Designing an antibody against D-alanine--poly(phosphoribitol) ligase subunit 2

The target is D-alanine--poly(phosphoribitol) ligase subunit 2, a small protein from Alphaproteobacteria. The site in question is mostly helical, with a few loop residues, and mixes oily side chains with acidic and other polar ones.

Target sequence: MTNYVQWLKGWFAERAPEIKLAPEENFFEQGAIDSFGVIELIEEIEENYSIRFSNEDFQDRRFSSIKGLGELLAEKSQP

The binder is an antibody Fv, which starts as: VH: EVQLVESGGGLVQPGGSLRLSCAASGYSFMIYHANWVRQAPGKGLEWMGWIQSGFDETIYADSVKGRFTFSLDTSKSTAYLQMNSLRAEDTAVYYCARQRGGAIFGYWGQGTLVTVSS VL: DIQMTQSPSSLSASVGDRVTITCKASQNIGSSLAWYQQKPGKAPKALIYSTSNRASGVPYRFSGSGSGTDFTLTISSLQPEDFATYYCQQSYSKLFTFGQGTKVEIK

The two are predicted to dock like this:
């Protein structure tokens, strides 16, 4: 079982340690990541987990929170 | 392999206009910053600004604000640079560049020369 | 704007020498600094990002260090193919800026 939420929590804690980010909070609105950070995050996820993002994934409302993105990643990893 | 190819450079008179293109191949990422960087002959690198897909954000360096316009055609993975009211000091090689991981300018094109001269 | 000042402007060195180039920012930029190599007639190539991370395919003789306002690119054993101009660049601000460049000439 892959714990995407725990991995994402670690990623944000390392890059934005000054921001108290709850898993359901919108990390764009909280200022925890910008558009450059999104590209870095996506590329790390695709490399580490062999997952491919699409335009529809980026437009998914779940893309904006640790909890939501974790759910999206779990869906993309299922057979 | 990711490649960026600039085109549209050439000789133009002062006050004229020119449009440059930056076409990407081997790069299918839907979110990116297309950066423009220029280099006058014998001089250093000058960042001119970027346009971002996805969040519709554009930033211009002060030296080009008002005269230059960035745009994207995301369906063709192509960025455009519209240059108006060209001056002799705009003579340079114009590069496009894109982020690769943590490197803001991780992919570069080979550049296209713009010469502004009477 | 954040000004990036490199030193020296140019240097000559022999193959095998240790070469050090410095870059100073006009304000604290944390670790948001990159280094680029540009050979004559070619586009720049990323060497180092986030102060000390080597870009893909960059030889281990290239290393970066520093933080805050003072940063260093080191070439531990200069090779003939390292003849180039080197630029630092900050990404702390969305208004990116480059240093003015350091030309490295091989004796």
């Amino acid at each position: 079982m892959t714990n995407y939420v725990q991995w994402l929590k670690g990623w944000f804690a390392e890059r934005a340690p000054e921001i108290k980010l709850a898993p359901e909070e919108n990390f764009f609105e909280q200022g925890a990541i910008d558009s450059f950070g999104v590209i870095e995050l996506i590329e790390e996820i695709e490399e580490n987990y062999s997952i491919r993002f699409s335009n529809e994934d980026f437009q998914d409302r779940r893309f904006s929170s640790i909890k939501g993105l974790g759910e999206l990643l779990a869906e993309k990893s299922q057979p | 392999e990711v490649q960026l190819v600039e085109s549209g450079g050439g000789l133009v008179q002062p006050g004229g206009s020119l449009r440059l293109s930056c076409a990407a191949s081997g790069y299918s990422f839907m979110i990116y910053h297309a950066n423009w960087v220029r280099q006058a002959p014998g001089k250093g690198l000058e960042w001119m600004g970027w346009i971002q897909s996805g969040f519709d954000e554009t930033i211009y360096a002060d030296s080009v604000k008002g005269r230059f316009t960035f745009s994207l055609d995301t369906s063709k993975s192509t960025a455009y640079l519209q240059m108006n009211s060209l001056r002799a000091e705009d003579t340079a090689v114009y590069y496009c560049a894109r982020q690769r991981g943590g490197a803001i300018f991780g992919y570069w094109g080979q550049g296209t020369l713009v010469t502004v001269s009477s | 704007d954040i000004q990036m000042t490199q030193s020296p402007s140019s240097l000559s060195a022999s193959v095998g020498d240790r070469v050090t180039i410095t870059c100073k920012a006009s304000q604290n930029i944390g670790s948001s600094l990159a280094w680029y190599q540009q050979k004559p007639g070619k586009a720049p190539k990323a060497l180092i990002y986030s102060t000390s991370n080597r870009a893909s395919g960059v030889p281990y003789r290239f290393s970066g260090s520093g933080s805050g306002t003072d940063f260093t690119l080191t070439i531990s054993s200069l090779q003939p193919e390292d003849f180039a101009t080197y630029y630092c660049q900050q990404s702390y601000s969305k208004l990116f800026t480059f240093g003015q460049g350091t030309k490295v000439e091989i004796k």

Numbering is sequential along each chain. Binder residues are marked VH or VL, and unmarked residues belong to the target. Every structure and effect here comes from comparing computer predictions, and none is measured. Each candidate is built on the best design so far, called the reference.

How would you characterise the impact of VH Gly54Arg, VH Phe55Arg and VH Glu57Gln together? The bound state is predicted to be greatly destabilised, and the model cannot place the antibody reliably. In this CDR-H2 stretch, VH Phe55 originally rests against Phe28, Ser35 and Phe58, while the other two residues only graze the target. Two arginines plausibly suit such an aromatic surface poorly, but no single substitution can be blamed.

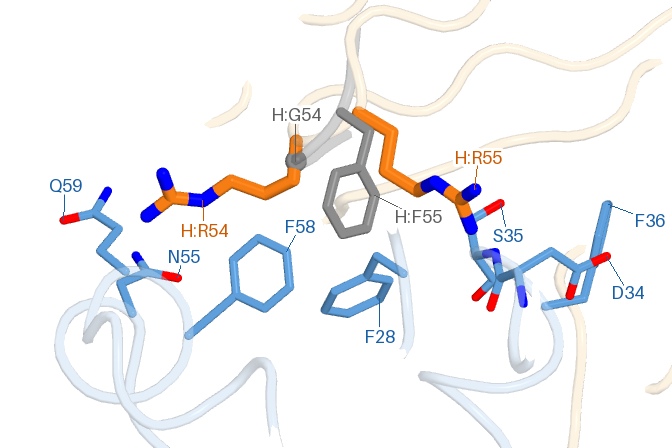
VH Gly54Arg and VH Phe55Arg, overlaid on the earlier pose near Phe28, Ser35 and Phe58, with old side chains in gray, new ones in orange and target residues in blue. These views use one predicted model apiece and draw its polar contacts as dashes; some don't hold up in repeat predictions, and the text doesn't count them.

Should we expect VH Gly101His to boost binding? No, expect essentially no change. This CDR-H3 position keeps its backbone hydrogen bond to Glu43, and the histidine adds a hydrogen bond to Glu47. An exposed hydrogen bond competes with water, which may explain the lack of benefit.

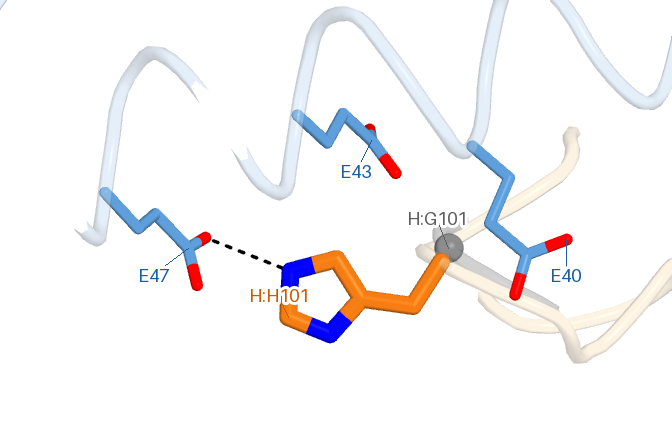
VH Gly101His beside Glu40, Glu43 and Glu47.

Would the VH Gly101Lys candidate bind better or worse than the reference? Better, by prediction, and it becomes the new reference. Lysine keeps the backbone bond to Glu43, lies along Glu40 and Glu43, and forms a salt bridge with Glu47. Its reach and full positive charge probably suit this acidic patch better than a mostly neutral histidine. The pose also shifts: in CDR-H1, VH Ser28 meets Phe58 and VH Ile31 meets Val38 and Ile42, while VH Phe29 leaves Ile42. VH Gln99 lets go of Phe36.

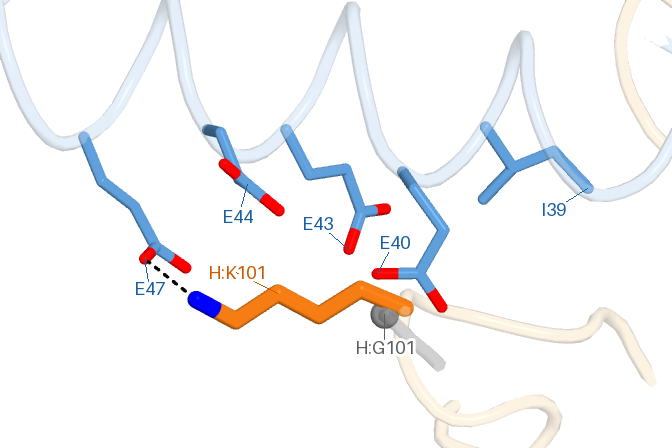
VH Gly101Lys with Glu40, Glu43, Glu44 and Glu47.

What does VH Tyr27Ser do to the bound state? It is strongly destabilised in the model. The CDR-H1 tyrosine only brushes Asn55, and the serine only brushes Arg52, but the antibody settles differently. VH Ser28 loses Phe58, VH Tyr32 loses Ile39 and VH His33 loses its hydrogen bond to Ser35, although VH Met30 finds new partners. The tyrosine may be supporting the loop's shape.

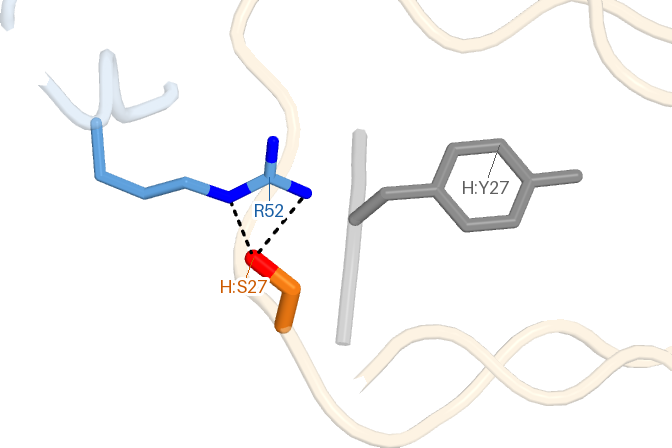
VH Tyr27Ser near Arg52, with the old binder overlaid on the new pose.

Is VH Gly54Phe expected to boost binding? Yes, a boost is likely, and this substitution is carried forward. Glycine has no lasting contact here, whereas the new ring nestles against Phe28, Phe58 and Phe63. Covering this aromatic cluster with another oily ring is the probable benefit. CDR-H1 gains too: VH Ser28 touches Ser54 and hydrogen-bonds to the Phe53 backbone, and the VH Met30 backbone bonds to Asn55.

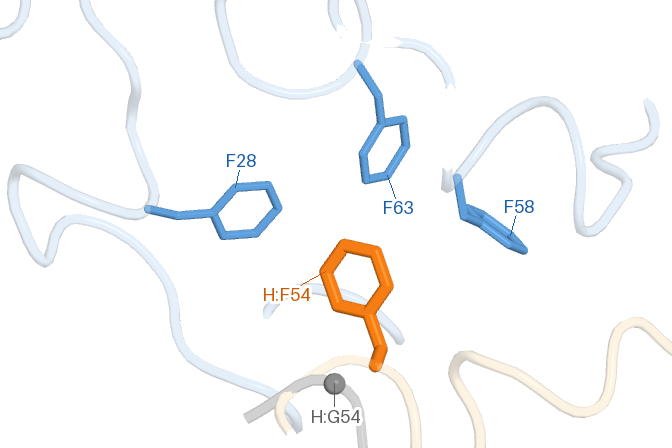
VH Gly54Phe with Phe28, Phe58 and Phe63.

Would a candidate combining VH Ile31Tyr, VH Gly102Val and VL Phe96His bind better or worse? The prediction is far worse than the reference. The tyrosine keeps the isoleucine's partners, Val38, Ile42 and Phe58, and adds Phe28, Phe63 and a hydrogen bond to the Phe58 backbone. The valine trades a backbone bond to Glu40 for packing against Phe36, Ile39 and Glu40, and the histidine loses the ring contact with Phe36. The recent CDR-H1 gains at Phe53, Ser54 and Asn55 vanish. Extra bulk may displace that loop, though the three effects cannot be separated.

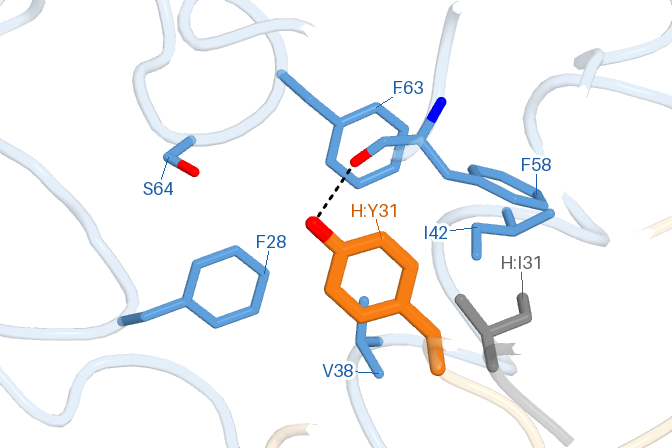
VH Ile31Tyr among Phe28, Val38, Ile42, Phe58 and Phe63.

How does VL Leu95Pro affect the bound state? It is predicted to be destabilised. Neither residue makes steady contact from this CDR-L3 position. Elsewhere, VH Met30 loses Phe58 and VH Ala103 gains Phe36. Proline could alter the loop's backbone, but the contacts offer no clear explanation.

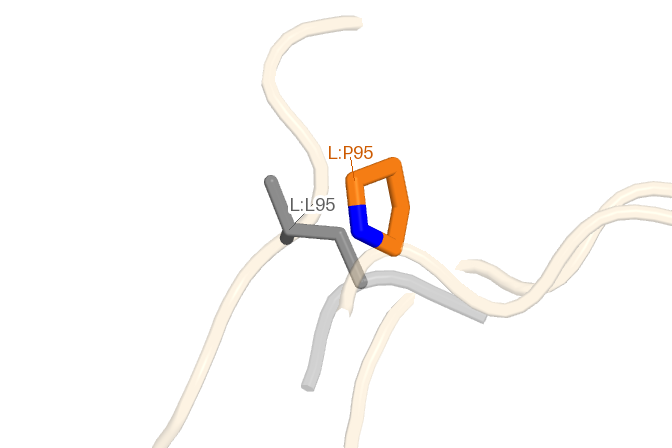
VL Leu95Pro, with no target residue near enough to draw.

Should we expect VH Ser28Arg to boost binding? No, expect a decline. Arginine forms a salt bridge with Glu46, but gives up serine's bond to the Phe53 backbone and its packing against Ser54 and Phe58. It also comes close to the like-charged Arg52, and VH Arg98 loses its salt bridge to Glu43. One new charge pair apparently cannot repay all that.

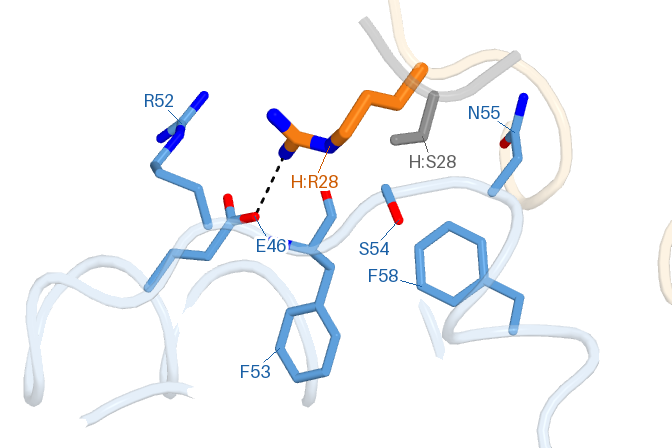
VH Ser28Arg near Glu46, Arg52, Phe53, Ser54 and Phe58.

Would the VH Glu57Tyr candidate bind better or worse? Worse than the reference, the model says. In the current pose the glutamate hydrogen-bonds to Ser35, which the tyrosine merely skims. The CDR-H1 links to Phe53 and Ser54 also go, and VH Ser28 replaces VH Met30 in bonding to Asn55. A carboxylate seems the better partner for the Ser35 hydroxyl.

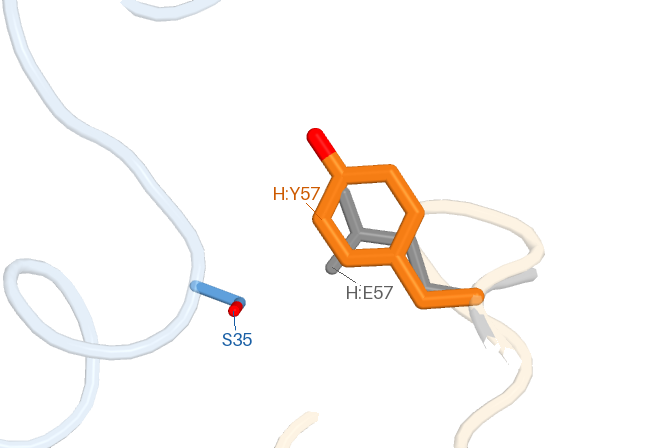
VH Glu57Tyr beside Ser35.

What is the impact of VH Gly102Phe on the bound state? It is about unaltered in the prediction. Glycine's backbone bond to Glu40 gives way to a glancing contact with the same residue. The ring finds no oily partner, and the lost bond appears to matter little.

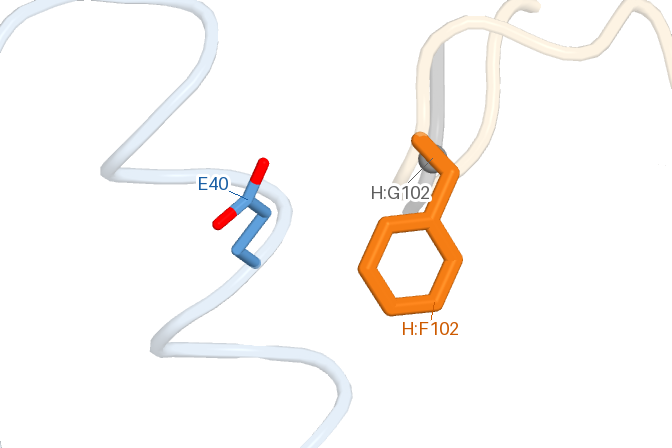
VH Gly102Phe beside Glu40.

Is VL Phe96Ser expected to boost binding? No, expect about the same. The CDR-L3 phenylalanine leans on Phe36, and serine has no steady contact. VH His33 and VH Trp50 have covered Phe36 from the start, which may make this third ring dispensable.

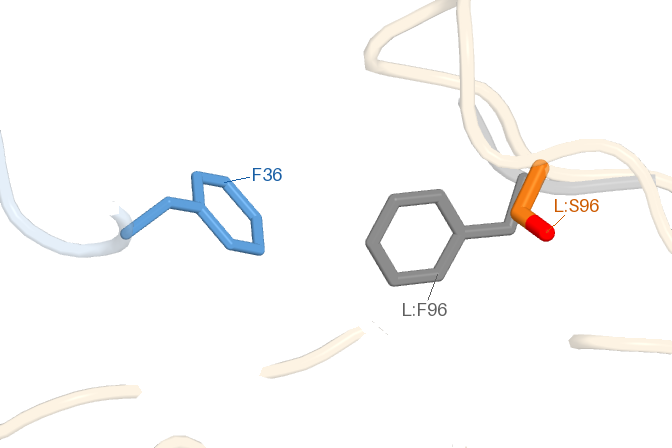
VL Phe96Ser near Phe36.

Would the VH Phe55Trp candidate bind better or worse? It is predicted to be worse than the reference. Both rings touch Phe28, Asp34, Ser35 and Val38, so the larger one finds no new partner. Meanwhile VH Ser28 loses Phe53, Ser54 and Phe58, gaining only a hydrogen bond to Asn55. The added bulk may nudge the neighbouring loop out of place.

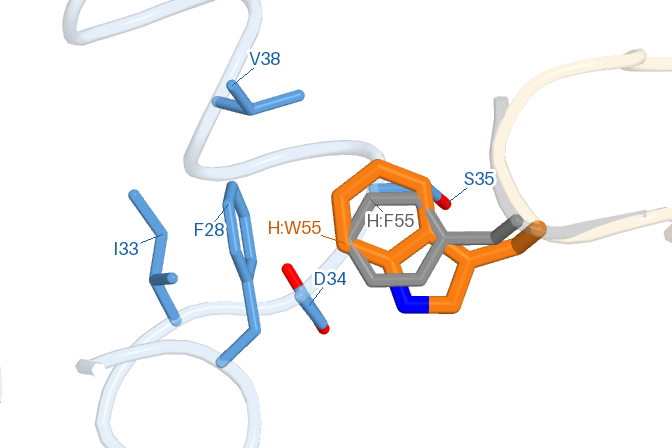
VH Phe55Trp with Phe28, Asp34, Ser35 and Val38.

How would you characterise the impact of VH Arg100Leu? The modelled bound state is about as stable as before. Arginine's salt bridge to Glu43 disappears, as does that of VH Arg98, and leucine makes only slight contact with Ile39 and Glu43. VH Ser28 also slips off Ser54. These bridges evidently count for little, perhaps because VH Lys101 still engages the acidic patch.

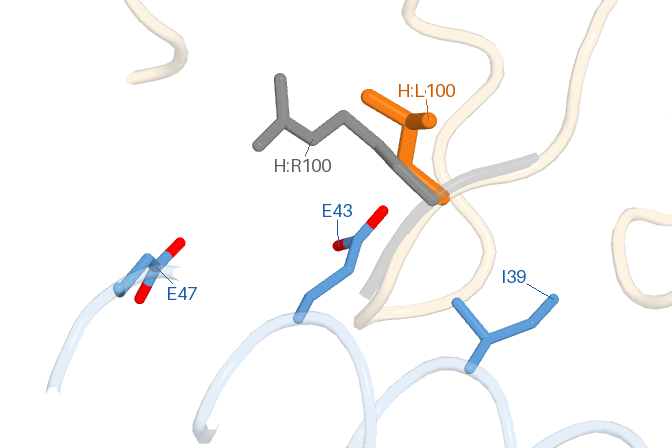
VH Arg100Leu near Ile39, Glu43 and Glu47.

Should we expect VL Phe96Leu to boost binding? No, expect no real change. Like serine, leucine fails to keep the contact with Phe36. VH Ser28 also loses Ser54, and VH Met30 its backbone bond to Asn55, without evident cost. The position appears to tolerate both polar and oily replacements.

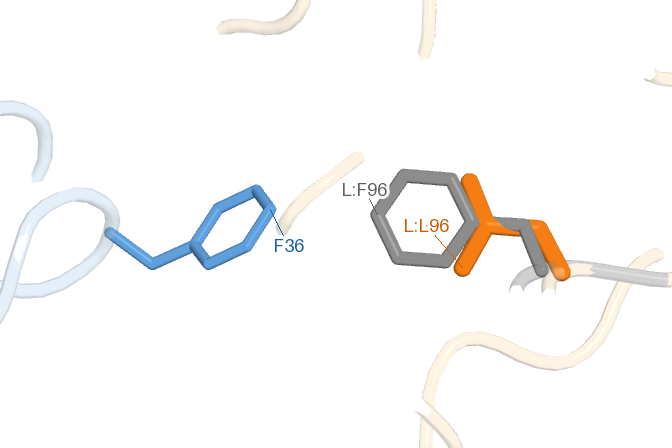
VL Phe96Leu near Phe36.

Would a candidate with VH Ser28Pro, VH Gln52Val and VL Arg54Leu bind better or worse? Better than the reference, by prediction, so all three are kept. Proline replaces the hydrogen bond to Phe53 with packing against it, and retains Ser54 and Phe58. The VH Phe29 backbone gains a bond to Asn55, while VH Ile31 leaves Ile42. VH Gln52 had only grazed Ser35, and neither the valine nor either residue at VL position 54 makes steady contact. Proline may steady CDR-H1, but its contribution is not isolated.

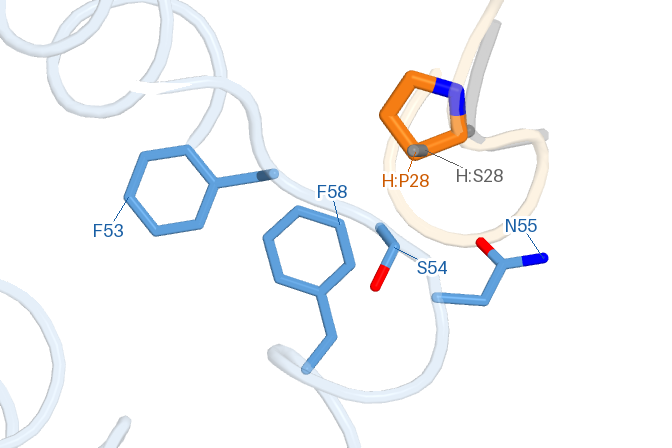
VH Ser28Pro with Phe53, Ser54, Asn55 and Phe58.

That candidate is the best overall, with a confidently modelled interface and far better predicted binding than the start. It carries VH Ser28Pro, VH Gln52Val, VH Gly54Phe, VH Gly101Lys and VL Arg54Leu.

Final sequence: VH: EVQLVESGGGLVQPGGSLRLSCAASGYPFMIYHANWVRQAPGKGLEWMGWIVSFFDETIYADSVKGRFTFSLDTSKSTAYLQMNSLRAEDTAVYYCARQRKGAIFGYWGQGTLVTVSS VL: DIQMTQSPSSLSASVGDRVTITCKASQNIGSSLAWYQQKPGKAPKALIYSTSNLASGVPYRFSGSGSGTDFTLTISSLQPEDFATYYCQQSYSKLFTFGQGTKVEIK

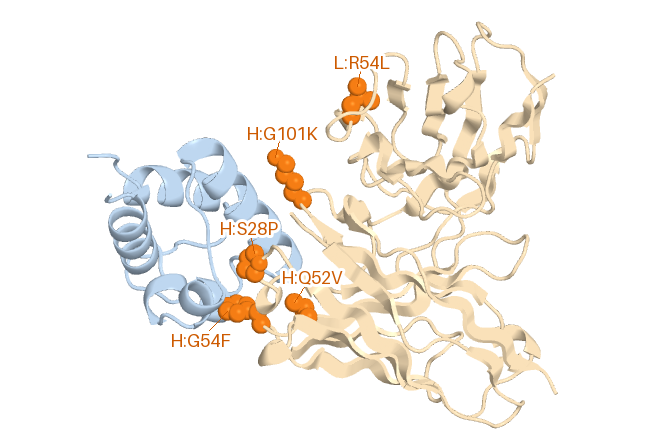
The final complex, with the target pale blue, the binder pale orange and side chains that differ from the start as orange spheres.

For this target, the predictions favor an interface carried mainly by VH. They favor phenylalanine at VH 54 against Phe28, Phe58 and Phe63, another at VH 55, and a long positive side chain at VH 101 reaching Glu47. Near Ser35 they favor glutamate at VH 57, while VH His33 and VH Trp50 cover Phe36. In CDR-H1 they favor keeping VH Tyr27 and a compact residue at VH 28, with VH Met30 and VH Ile31 against Phe58. VH 100, VH 102 and VL 96 tolerate the single substitutions tried.

The choices to avoid are serine at VH 27, arginine at VH 28, tryptophan at VH 55, tyrosine at VH 57 and proline at VL 95. Arginines facing the aromatic cluster and tyrosine at VH 31 are also suspect, though they appear only in combinations.